The target was a pyridoxamine 5'-phosphate oxidase N-terminal domain-containing protein from Actinomycetes.

Target sequence: MNDDLAAMARSIIDANVYVTLATADQDGTPWANPVFFAHDGYRDFYWVSSPETVHSRNLAVRPRLGMVVFDSRVTPGSGQAVYMSATARQVTDLEPALAVYPGDPSRGGRPMSPEYLSAPNPYRLYVASADDHHVLCPRATGVPCSPHGLSHDHRIAVTP

Starting minibinder sequence: MRELLERFLDVMRNPANNPDFPFHLFDGMSPEEIIEAVVELIREVDKEPSLTPEERERYKKILIIQGKMFYKEAGGTGDFKELVEKKVS

Modelled complex:
């Protein structure tokens, strides 16, 4: 059962090229934004941003974040997502990270050089390491879920 | 050329507004077109009265870094920096 849910989490992450980051400033003011990403083993998520963006400035003072991957175009009632908590940092050792980023060419990402991701160019590589992964427990509308007998939506921890 | 310069300057001046989506300043250009575009942008940066001397030097380095990546992606095989610098007089 959880092997099927782990496969579903992998499928959701692999089918989508953007992850939504949920960050906050020092005062706790929230911000949410998408980034194009590549991942390593569904644990380490890489993206490119300027350090001057809101999410980058937030992560510089508060490195903990939430992340979600989902397909917003599915029919209502069919929704699924992968929910994650994570910690992010700017990547300093670019060579191993660039073996991962931008991922499979079919995703449409642009290969980067270390020079492009270093001063004076205004872009840097970031990584978020996921601490956990959850998915929505599958159930038919109006039916208690099979594994738990719950008549409301709830999330299941998985290891993708 | 003027539109390309203004796009480049907008990105450099407003890094906090940098979009989360891919940047495509030289997208679709041949290697030769990229060399010519960077040469012209460097000349325009040198003439832009709103830039400080520090900004002019920094932006020219950035143009070389960005152009080099796109030149290689487009199939360019030469020493991009040398090719550009020879044309900038």
């Amino acid at each position: 059962m959880n092997d099927d849910l782990a496969a579903m989490a992998r499928s959701i992450i692999d089918a989508n090229v953007y992850v939504t980051l949920a960050t906050a400033d020092q005062d706790g003011t929230p911000w949410a934004n998408p980034v194009f990403f590549a991942h390593d083993g569904y644990r380490d998520f890489y993206w490119v941003s300027s350090p001057e963006t809101v999410h980058s400035r937030n992560l510089a003072v508060r490195p903990r974040l939430g992340m979600v991957v989902f397909d917003s175009r599915v029919t209502p009632g069919s929704g699924q997502a992968v929910y994650m908590s994570a910690t992010a940092r700017q990547v300093t050792d670019l060579e191993p990270a660039l073996a991962v980023y931008p991922g499979d060419p079919s995703r449409g990402g642009r290969p980067m050089s270390p020079e492009y991701l270093s001063a004076p160019n205004p872009y840097r590589l970031y990584v978020a390491s996921a601490d956990d992964h959850h998915v929505l427990c599958p159930r038919a509308t109006g039916v208690p879920c099979s594994p738990h007998g719950l008549s409301h939506d709830h999330r299941i921890a998985v290891t993708p | 050329m003027r539109e390309l310069l203004e796009r480049f300057l907008d990105v450099m001046r407003n890094p906090a507004n940098n979009p989360d989506f891919p940047f495509h300043l030289f997208d679709g250009m041949s290697p030769e077109e990229i060399i010519e575009a960077v040469v012209e942008l460097i000349r325009e940066v040198d003439k832009e009265p709103s830039l400080t001397p520090e900004e002019r030097e920094r932006y020219k380095k950035i143009l070389i870094i960005q152009g080099k990546m796109f030149y290689k992606e487009a199939g360019g095989t030469g020493d991009f920096k040398e090719l550009v610098e020879k044309k900038v007089s």

All structures and changes in binding described here came from computation, and none was measured.

The first step, A16G/D20I, altered a loop of the binder. Ala16 had grazed the target's Glu52 and Thr53, while Asp20 lay against its Pro34. The pair was predicted to bind better and became the current lead. Gly16 remained peripheral, but Ile20 reached the target's Tyr18 as well as Pro34, and the binder's Phe21 moved from Tyr18 to Phe36 and Gly109. A branched hydrocarbon probably suited these rings better than a carboxylate, which is costly to bury, although neither swap was tried alone.

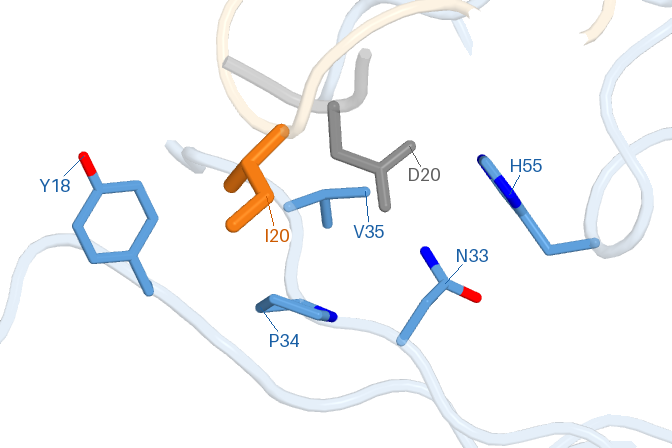
D20I is shown near the target's Tyr18, Pro34 and Val35, with the old side chain gray, the new one orange and target residues blue. Only one of the repeated predictions is pictured each time, with dashes for its possible hydrogen bonds; the discussion ignores those that don't recur across predictions.

P15N replaced a loop proline that rested against the target's Glu52. Predicted binding was weaker, and the swap was dropped. Asn15 kept that contact and made a backbone hydrogen bond with the target's Ser50, but the binder's Asn18 came away from the target's Tyr123. The new bond apparently did not repay the cost of a polar side chain here.

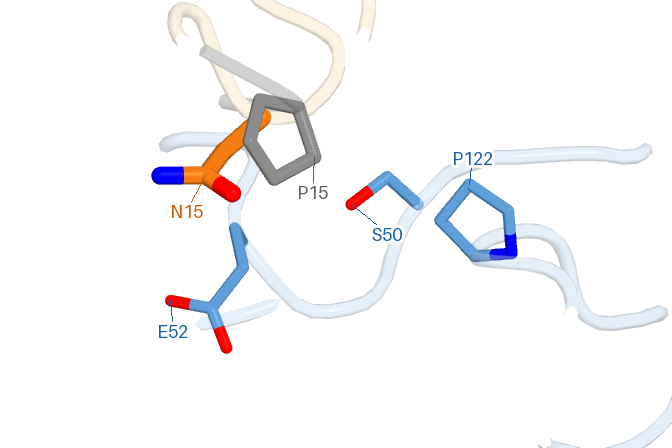
P15N is shown with the target's Ser50, Glu52 and Pro122.

In N18S/E73K, the binder gave up Asn18, which leaned on the target's Tyr123, and Glu73 of helix 3, which formed a salt bridge with the target's Arg110. The predicted effect was negative. Ser18 only brushed the surface, Lys73 touched Arg110 without a salt bridge, and the binder's His24 lost its hydrogen bond to that arginine. Putting like charges together was a plausible cause, though the shorter serine may have contributed.

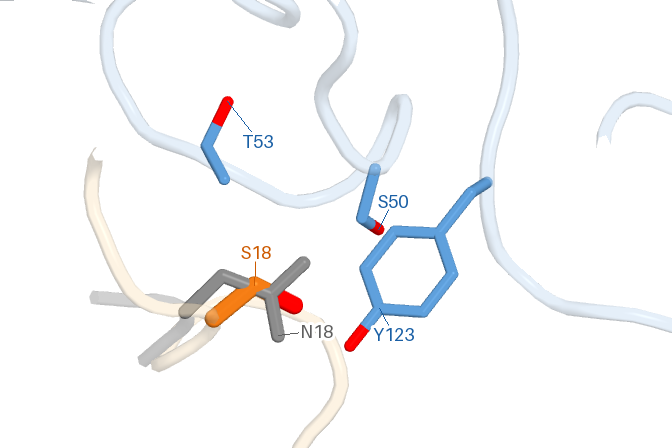
N18S is shown with the target's Ser50, Thr53 and Tyr123.

I62F/M69W placed aromatic rings on helix 3, where Ile62 had met the target's Pro120 and Asn121, and Met69 its Met112 and Tyr116. The design was predicted to bind far worse. It could not be placed reliably on the target, leaving no contacts to interpret. One or both rings may have been too bulky for this face of the helix.

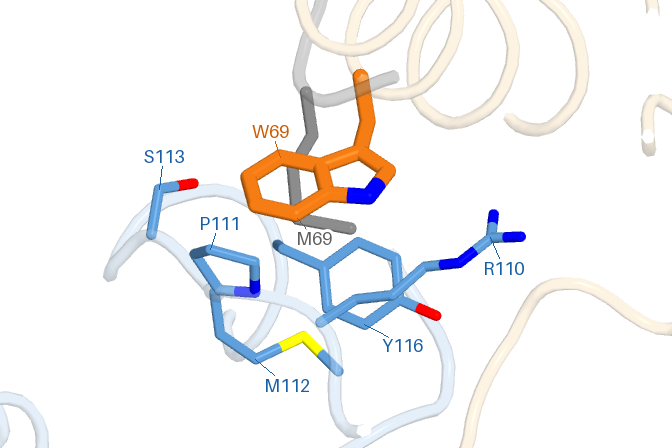
M69W is shown with the target's Arg110, Pro111, Met112 and Tyr116.

K72E reversed a charge on helix 3, at a lysine with no lasting hold on the target. Predicted binding was essentially unchanged, so the current lead stayed. Glu72 found no partner either, although the binder's Met69 now touched the target's Arg110. Charge probably mattered little at a position outside the interface.

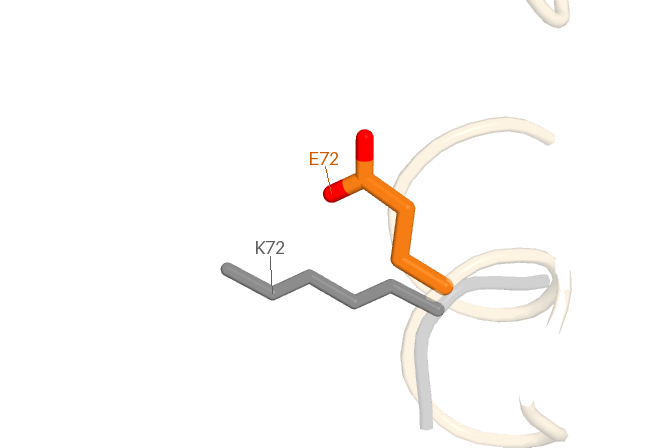
K72E is shown with no target residue near enough to be drawn.

P15K put a long, positively charged side chain in place of the proline beside the target's Glu52. The modelled interface deteriorated sharply. Lys15 formed no salt bridge and settled against no target residue, while the binder's Asn18 again lost the target's Tyr123. Together with P15N, this suggested that the site favored nonpolar contact, despite the nearby acid.

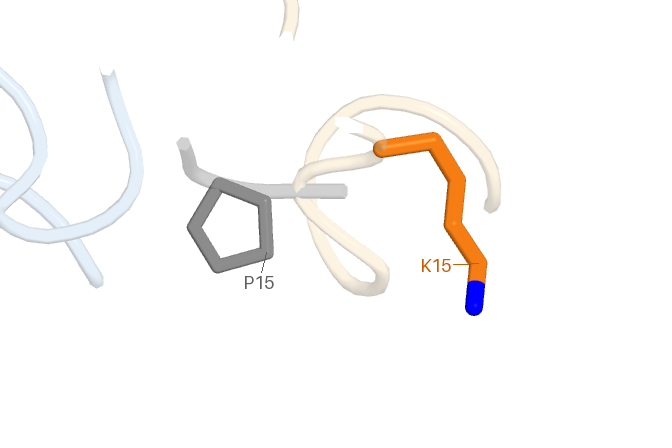
P15K is shown with the old binder laid onto the new pose and no target residue close enough to draw.

The next step, K61L/F70E, changed two residues of helix 3: Lys61, at the edge of the target's Pro120, and Phe70, which lay against its Arg110. The result was predicted to bind much more weakly. Leu61 stayed marginal, Glu70 scarcely reached Arg110, and the binder's Gln66 lost its contacts with the target's Tyr116 and Asn121. New contacts from binder residues 20 to 22, including a backbone hydrogen bond to the target's Phe36, did not compensate. Losing the ring at 70 may have unsettled the helix, but the swaps were not separated.

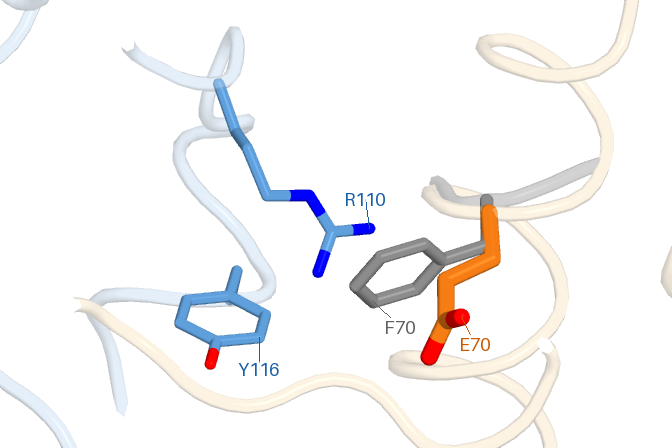
F70E is shown with the target's Arg110 and Tyr116.

D27S/M69Y replaced the loop residue Asp27, salt-bridged to the target's Arg110, and Met69, which sat against its Met112 and Tyr116. This variant was predicted to bind worse. Ser27 hardly met the arginine. Tyr69 kept Tyr116 and hydrogen-bonded to the backbone of the target's Pro111, but left Met112, and the binder's Asn18 lost the target's Tyr123. Either the missing charge pair or the exchange of a pliable methionine for a rigid ring could have been responsible.

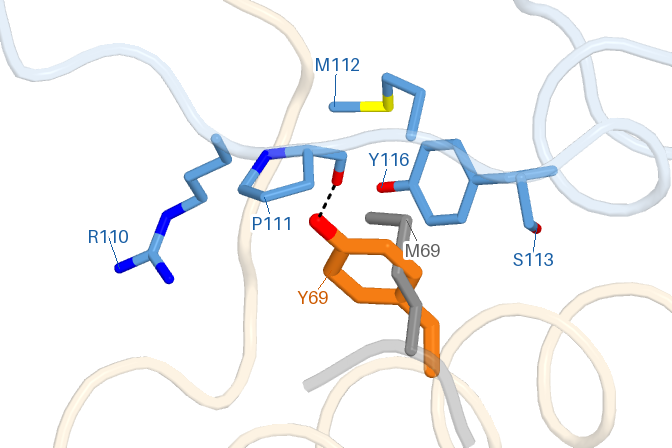
M69Y is shown with the target's Arg110, Pro111, Met112 and Tyr116.

I62L/E73Y altered the isoleucine facing the target's Pro120 and Asn121 and the glutamate paired with its Arg110. The predicted effect was strongly negative. Leu62 kept the same partners, while Tyr73 lay against Arg110 and Pro111 with no salt bridge. The binder's His24 also lost Arg110, and its Asn18 lost Tyr123. As with E73K, removing the acid seemed the likelier problem, though the leucine's different shape could not be excluded.

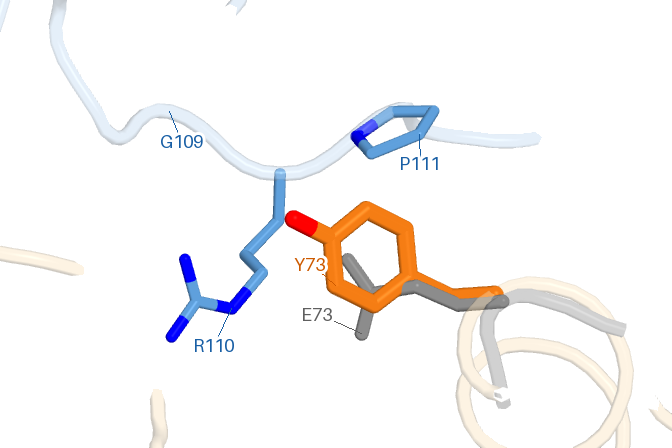
E73Y is shown with the target's Gly109, Arg110 and Pro111.

F23Y/F70Y added a hydroxyl to each of two binder rings, Phe23 in the loop, which skimmed the target's Tyr116, and Phe70 beside its Arg110. The predicted effect was neutral, and neither swap was kept. Tyr23 met the target's Tyr123 and Tyr70 stayed on Arg110, while the binder's His24 lay less closely against that arginine. Preserving the rings may explain why both changes were tolerated.

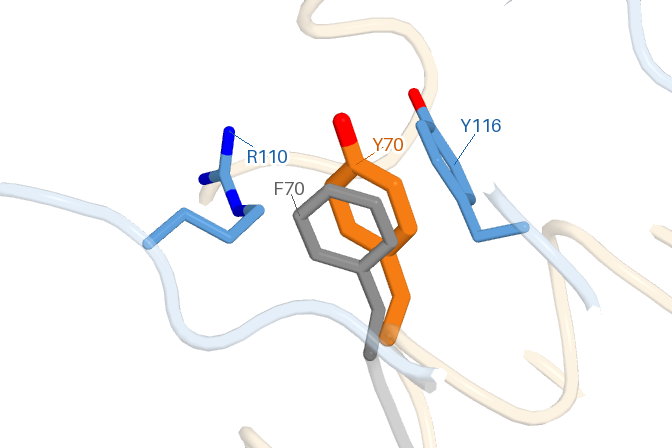
F70Y is shown with the target's Arg110 and Tyr116.

F21Y/F23P changed Phe21, which contacted the target's Phe36 and Gly109, along with the loosely engaged Phe23. Predicted binding was stronger, and this design became the current lead. Tyr21 kept Phe36 and hydrogen-bonded to the backbone of the target's Arg110. Pro23 settled against the target's Tyr123, which the binder's Asn18 released. The hydroxyl may have anchored a ring that already fitted, and proline may have stiffened the loop, but their shares remained unknown.

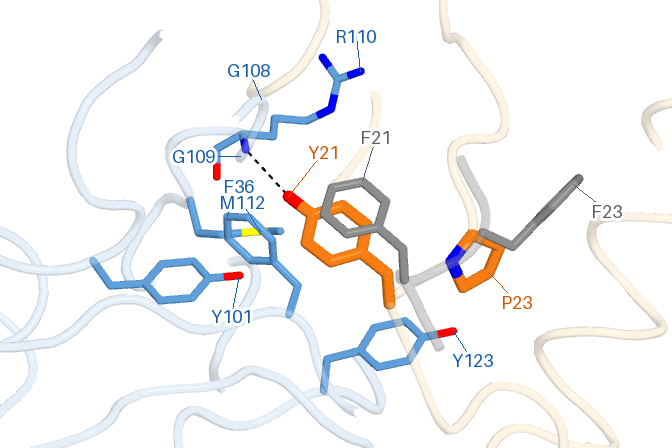
F21Y and F23P are shown with target residues including Phe36, Arg110, Met112 and Tyr123.

V11I slightly enlarged a residue of helix 1 that only glanced off the target's Tyr123. The design was predicted to bind about as well as the current lead and was set aside. Ile11 remained just as marginal, though the binder's Pro22 gained contact with the target's Met112. The extra carbon probably lay too far out to bury useful surface.

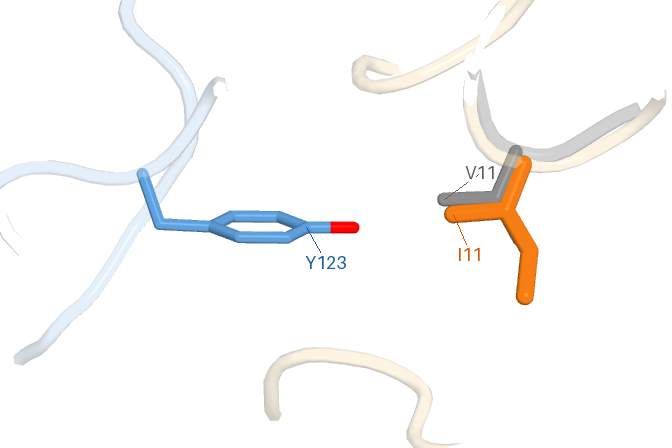
V11I is shown with the target's Tyr123.

I62V/Q66D shortened two side chains on helix 3. Ile62 had touched the target's Pro120 and Asn121, while Gln66 lay against its Tyr116 and hydrogen-bonded to Asn121. The modelled interface deteriorated. Both new residues kept those interactions, and the binder's Val11 even drew closer to the target's Tyr123, so the contacts did not explain the result. A looser fit or a partly buried charge at 66 was possible.

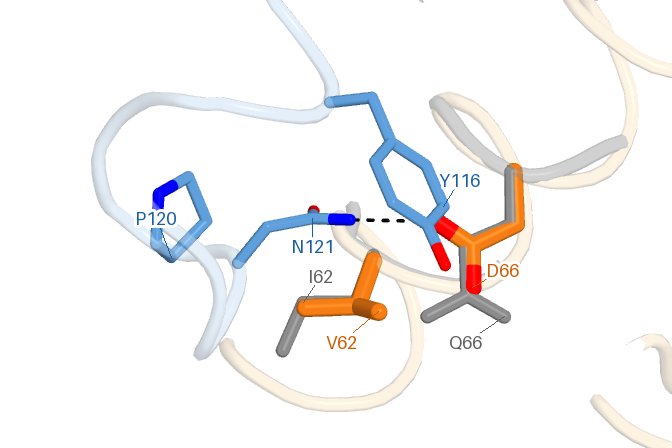
I62V and Q66D are shown with the target's Tyr116, Pro120 and Asn121.

P15L/I20V returned to the loop. In the current lead, Pro15 touched the target's Glu52 and Pro122, while Ile20 lay against its Tyr18 and Pro34 and made a backbone hydrogen bond with Phe36. Predicted binding hardly differed, and the pair was not adopted. Leu15 extended to the target's Tyr123, whereas Val20 kept Tyr18 and Pro34 but lost the hydrogen bond. Small shifts also occurred at the binder's Tyr21, Arg58 and Lys61. Gains and losses may have cancelled, or both sites may simply have tolerated another nonpolar residue.

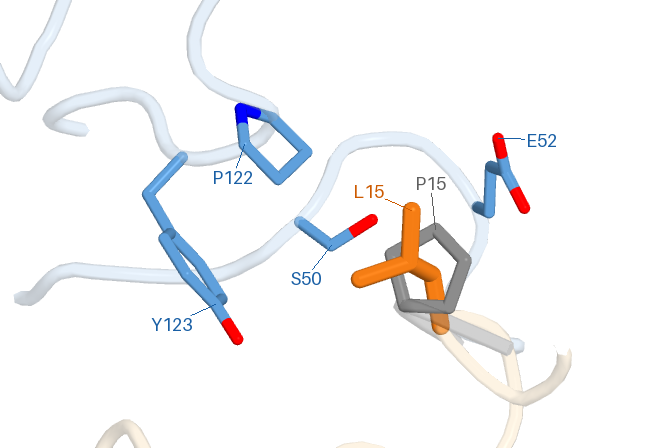
P15L is shown with the target's Ser50, Glu52, Pro122 and Tyr123.

H24L replaced a loop histidine that both lay against the target's Arg110 and hydrogen-bonded to it. The design was predicted to bind more tightly and became the current lead. Leu24 kept the contact without the bond. The binder's Tyr21 now pressed against the target's Arg110 and Met112, and its Pro22 against Met112, while Phe70 and Glu73 eased away from the arginine, with the Glu73 salt bridge intact. Leucine probably suited the hydrocarbon stem of Arg110 and let the loop seat more closely. As a lone swap, it showed that this hydrogen bond was dispensable in the model.

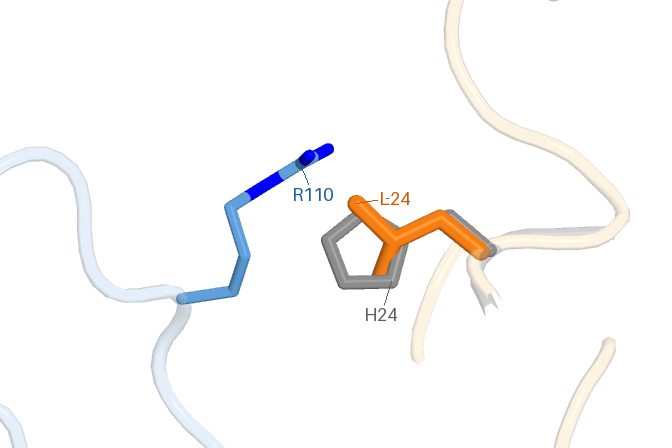
H24L is shown with the target's Arg110.

Y21G/M69Y removed the ring that met the target's Phe36, Arg110 and Met112, and added one where Met69 touched Met112 and Tyr116. Predicted binding was far weaker. Gly21 merely grazed the target's Val48, and Tyr69 again traded Met112 for Pro111. The binder also lost the backbone bond from Ile20 to Phe36 and the salt bridge from Glu73 to Arg110. Glycine likely left a cavity and loosened the loop, although Tyr69 may have added to the damage.

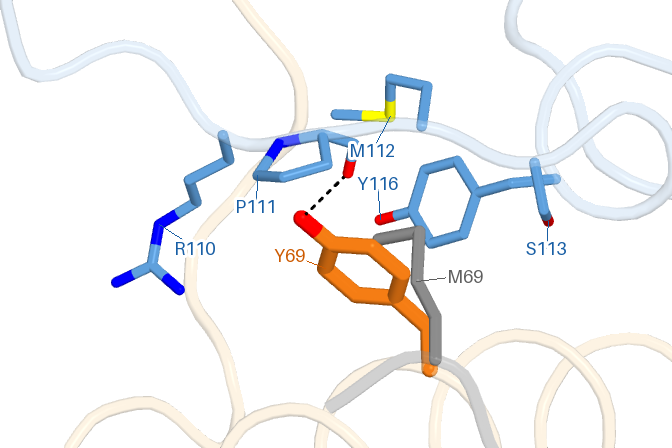
M69Y is shown in this variant with the target's Arg110, Pro111, Met112 and Tyr116.

M12F/K61F introduced phenylalanines at Met12 of helix 1, which touched the target's Pro122, and at Lys61, on the fringe of its Pro120. The predicted effect was negative. Each ring lay against the corresponding proline, and the binder's Val11 and Ile20 gained contact with the target's Pro122 and Val35, respectively. The contacts therefore offered no explanation for the decline.

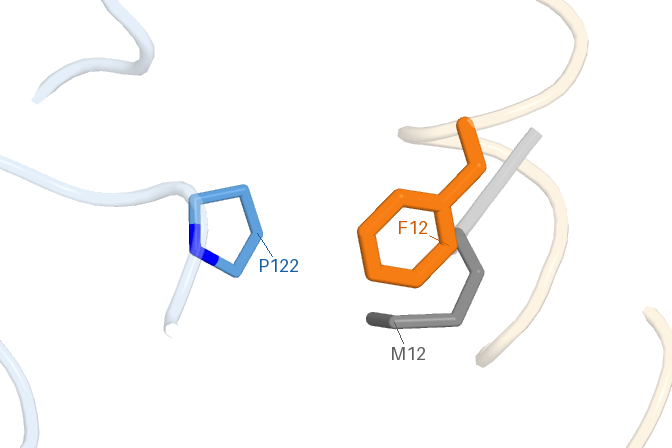
M12F is shown with the target's Pro122.

K61R kept the positive charge of the lysine bordering the target's Pro120. The modelled interface neither improved nor deteriorated appreciably, and the current lead was retained. Arg61 lay more fully against Pro120, but closer contact at this edge apparently added little.

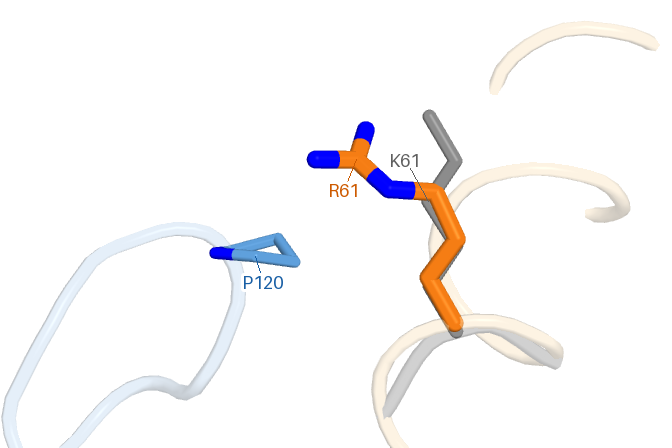
K61R is shown with the target's Pro120.

The best design overall carried A16G/D20I/F21Y/F23P/H24L, all in one loop. It was predicted to bind far better than the starting design, and its interface was modelled with confidence.

Final sequence: MRELLERFLDVMRNPGNNPIYPPLLFDGMSPEEIIEAVVELIREVDKEPSLTPEERERYKKILIIQGKMFYKEAGGTGDFKELVEKKVS

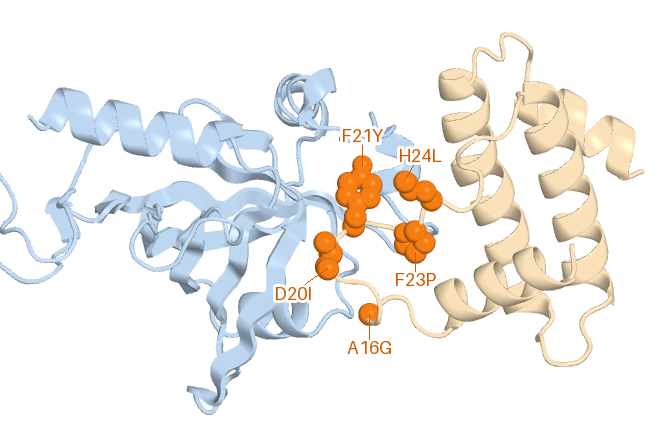
The whole final complex is shown with the target pale blue, the binder pale orange and the side chains that differ from the start as orange spheres.

The predictions favored a largely nonpolar binder loop across positions 20 to 24. It offered a branched side chain at 20 for the target's Tyr18 and Pro34, and a tyrosine at 21 that lay among Phe36, Arg110 and Met112 and bonded to the target's backbone. Prolines at 22 and 23 covered the region around the target's Tyr123, and leucine at 24 rested against Arg110. Position 15 favored a nonpolar residue over asparagine or lysine.

Beyond that stretch, the favored designs kept acids at binder positions 27 and 73 for the target's Arg110. Helix 3 presented Ile62, Ile65, Gln66 and Met69 to the surface formed by the target's Met112, Tyr116, Pro120 and Asn121, flanked by the binder's Arg58 on Pro120 and Lys68 paired with Glu115, although positions 58, 65 and 68 were never varied. Modest swaps at binder positions 11, 61 and 72 made little predicted difference. With the caution that these changes were tried only in pairs, the predictions argued against removing either acid, stripping the ring from 21 or 70, reshaping 62 or 66, and placing aromatic bulk at 12 or 69.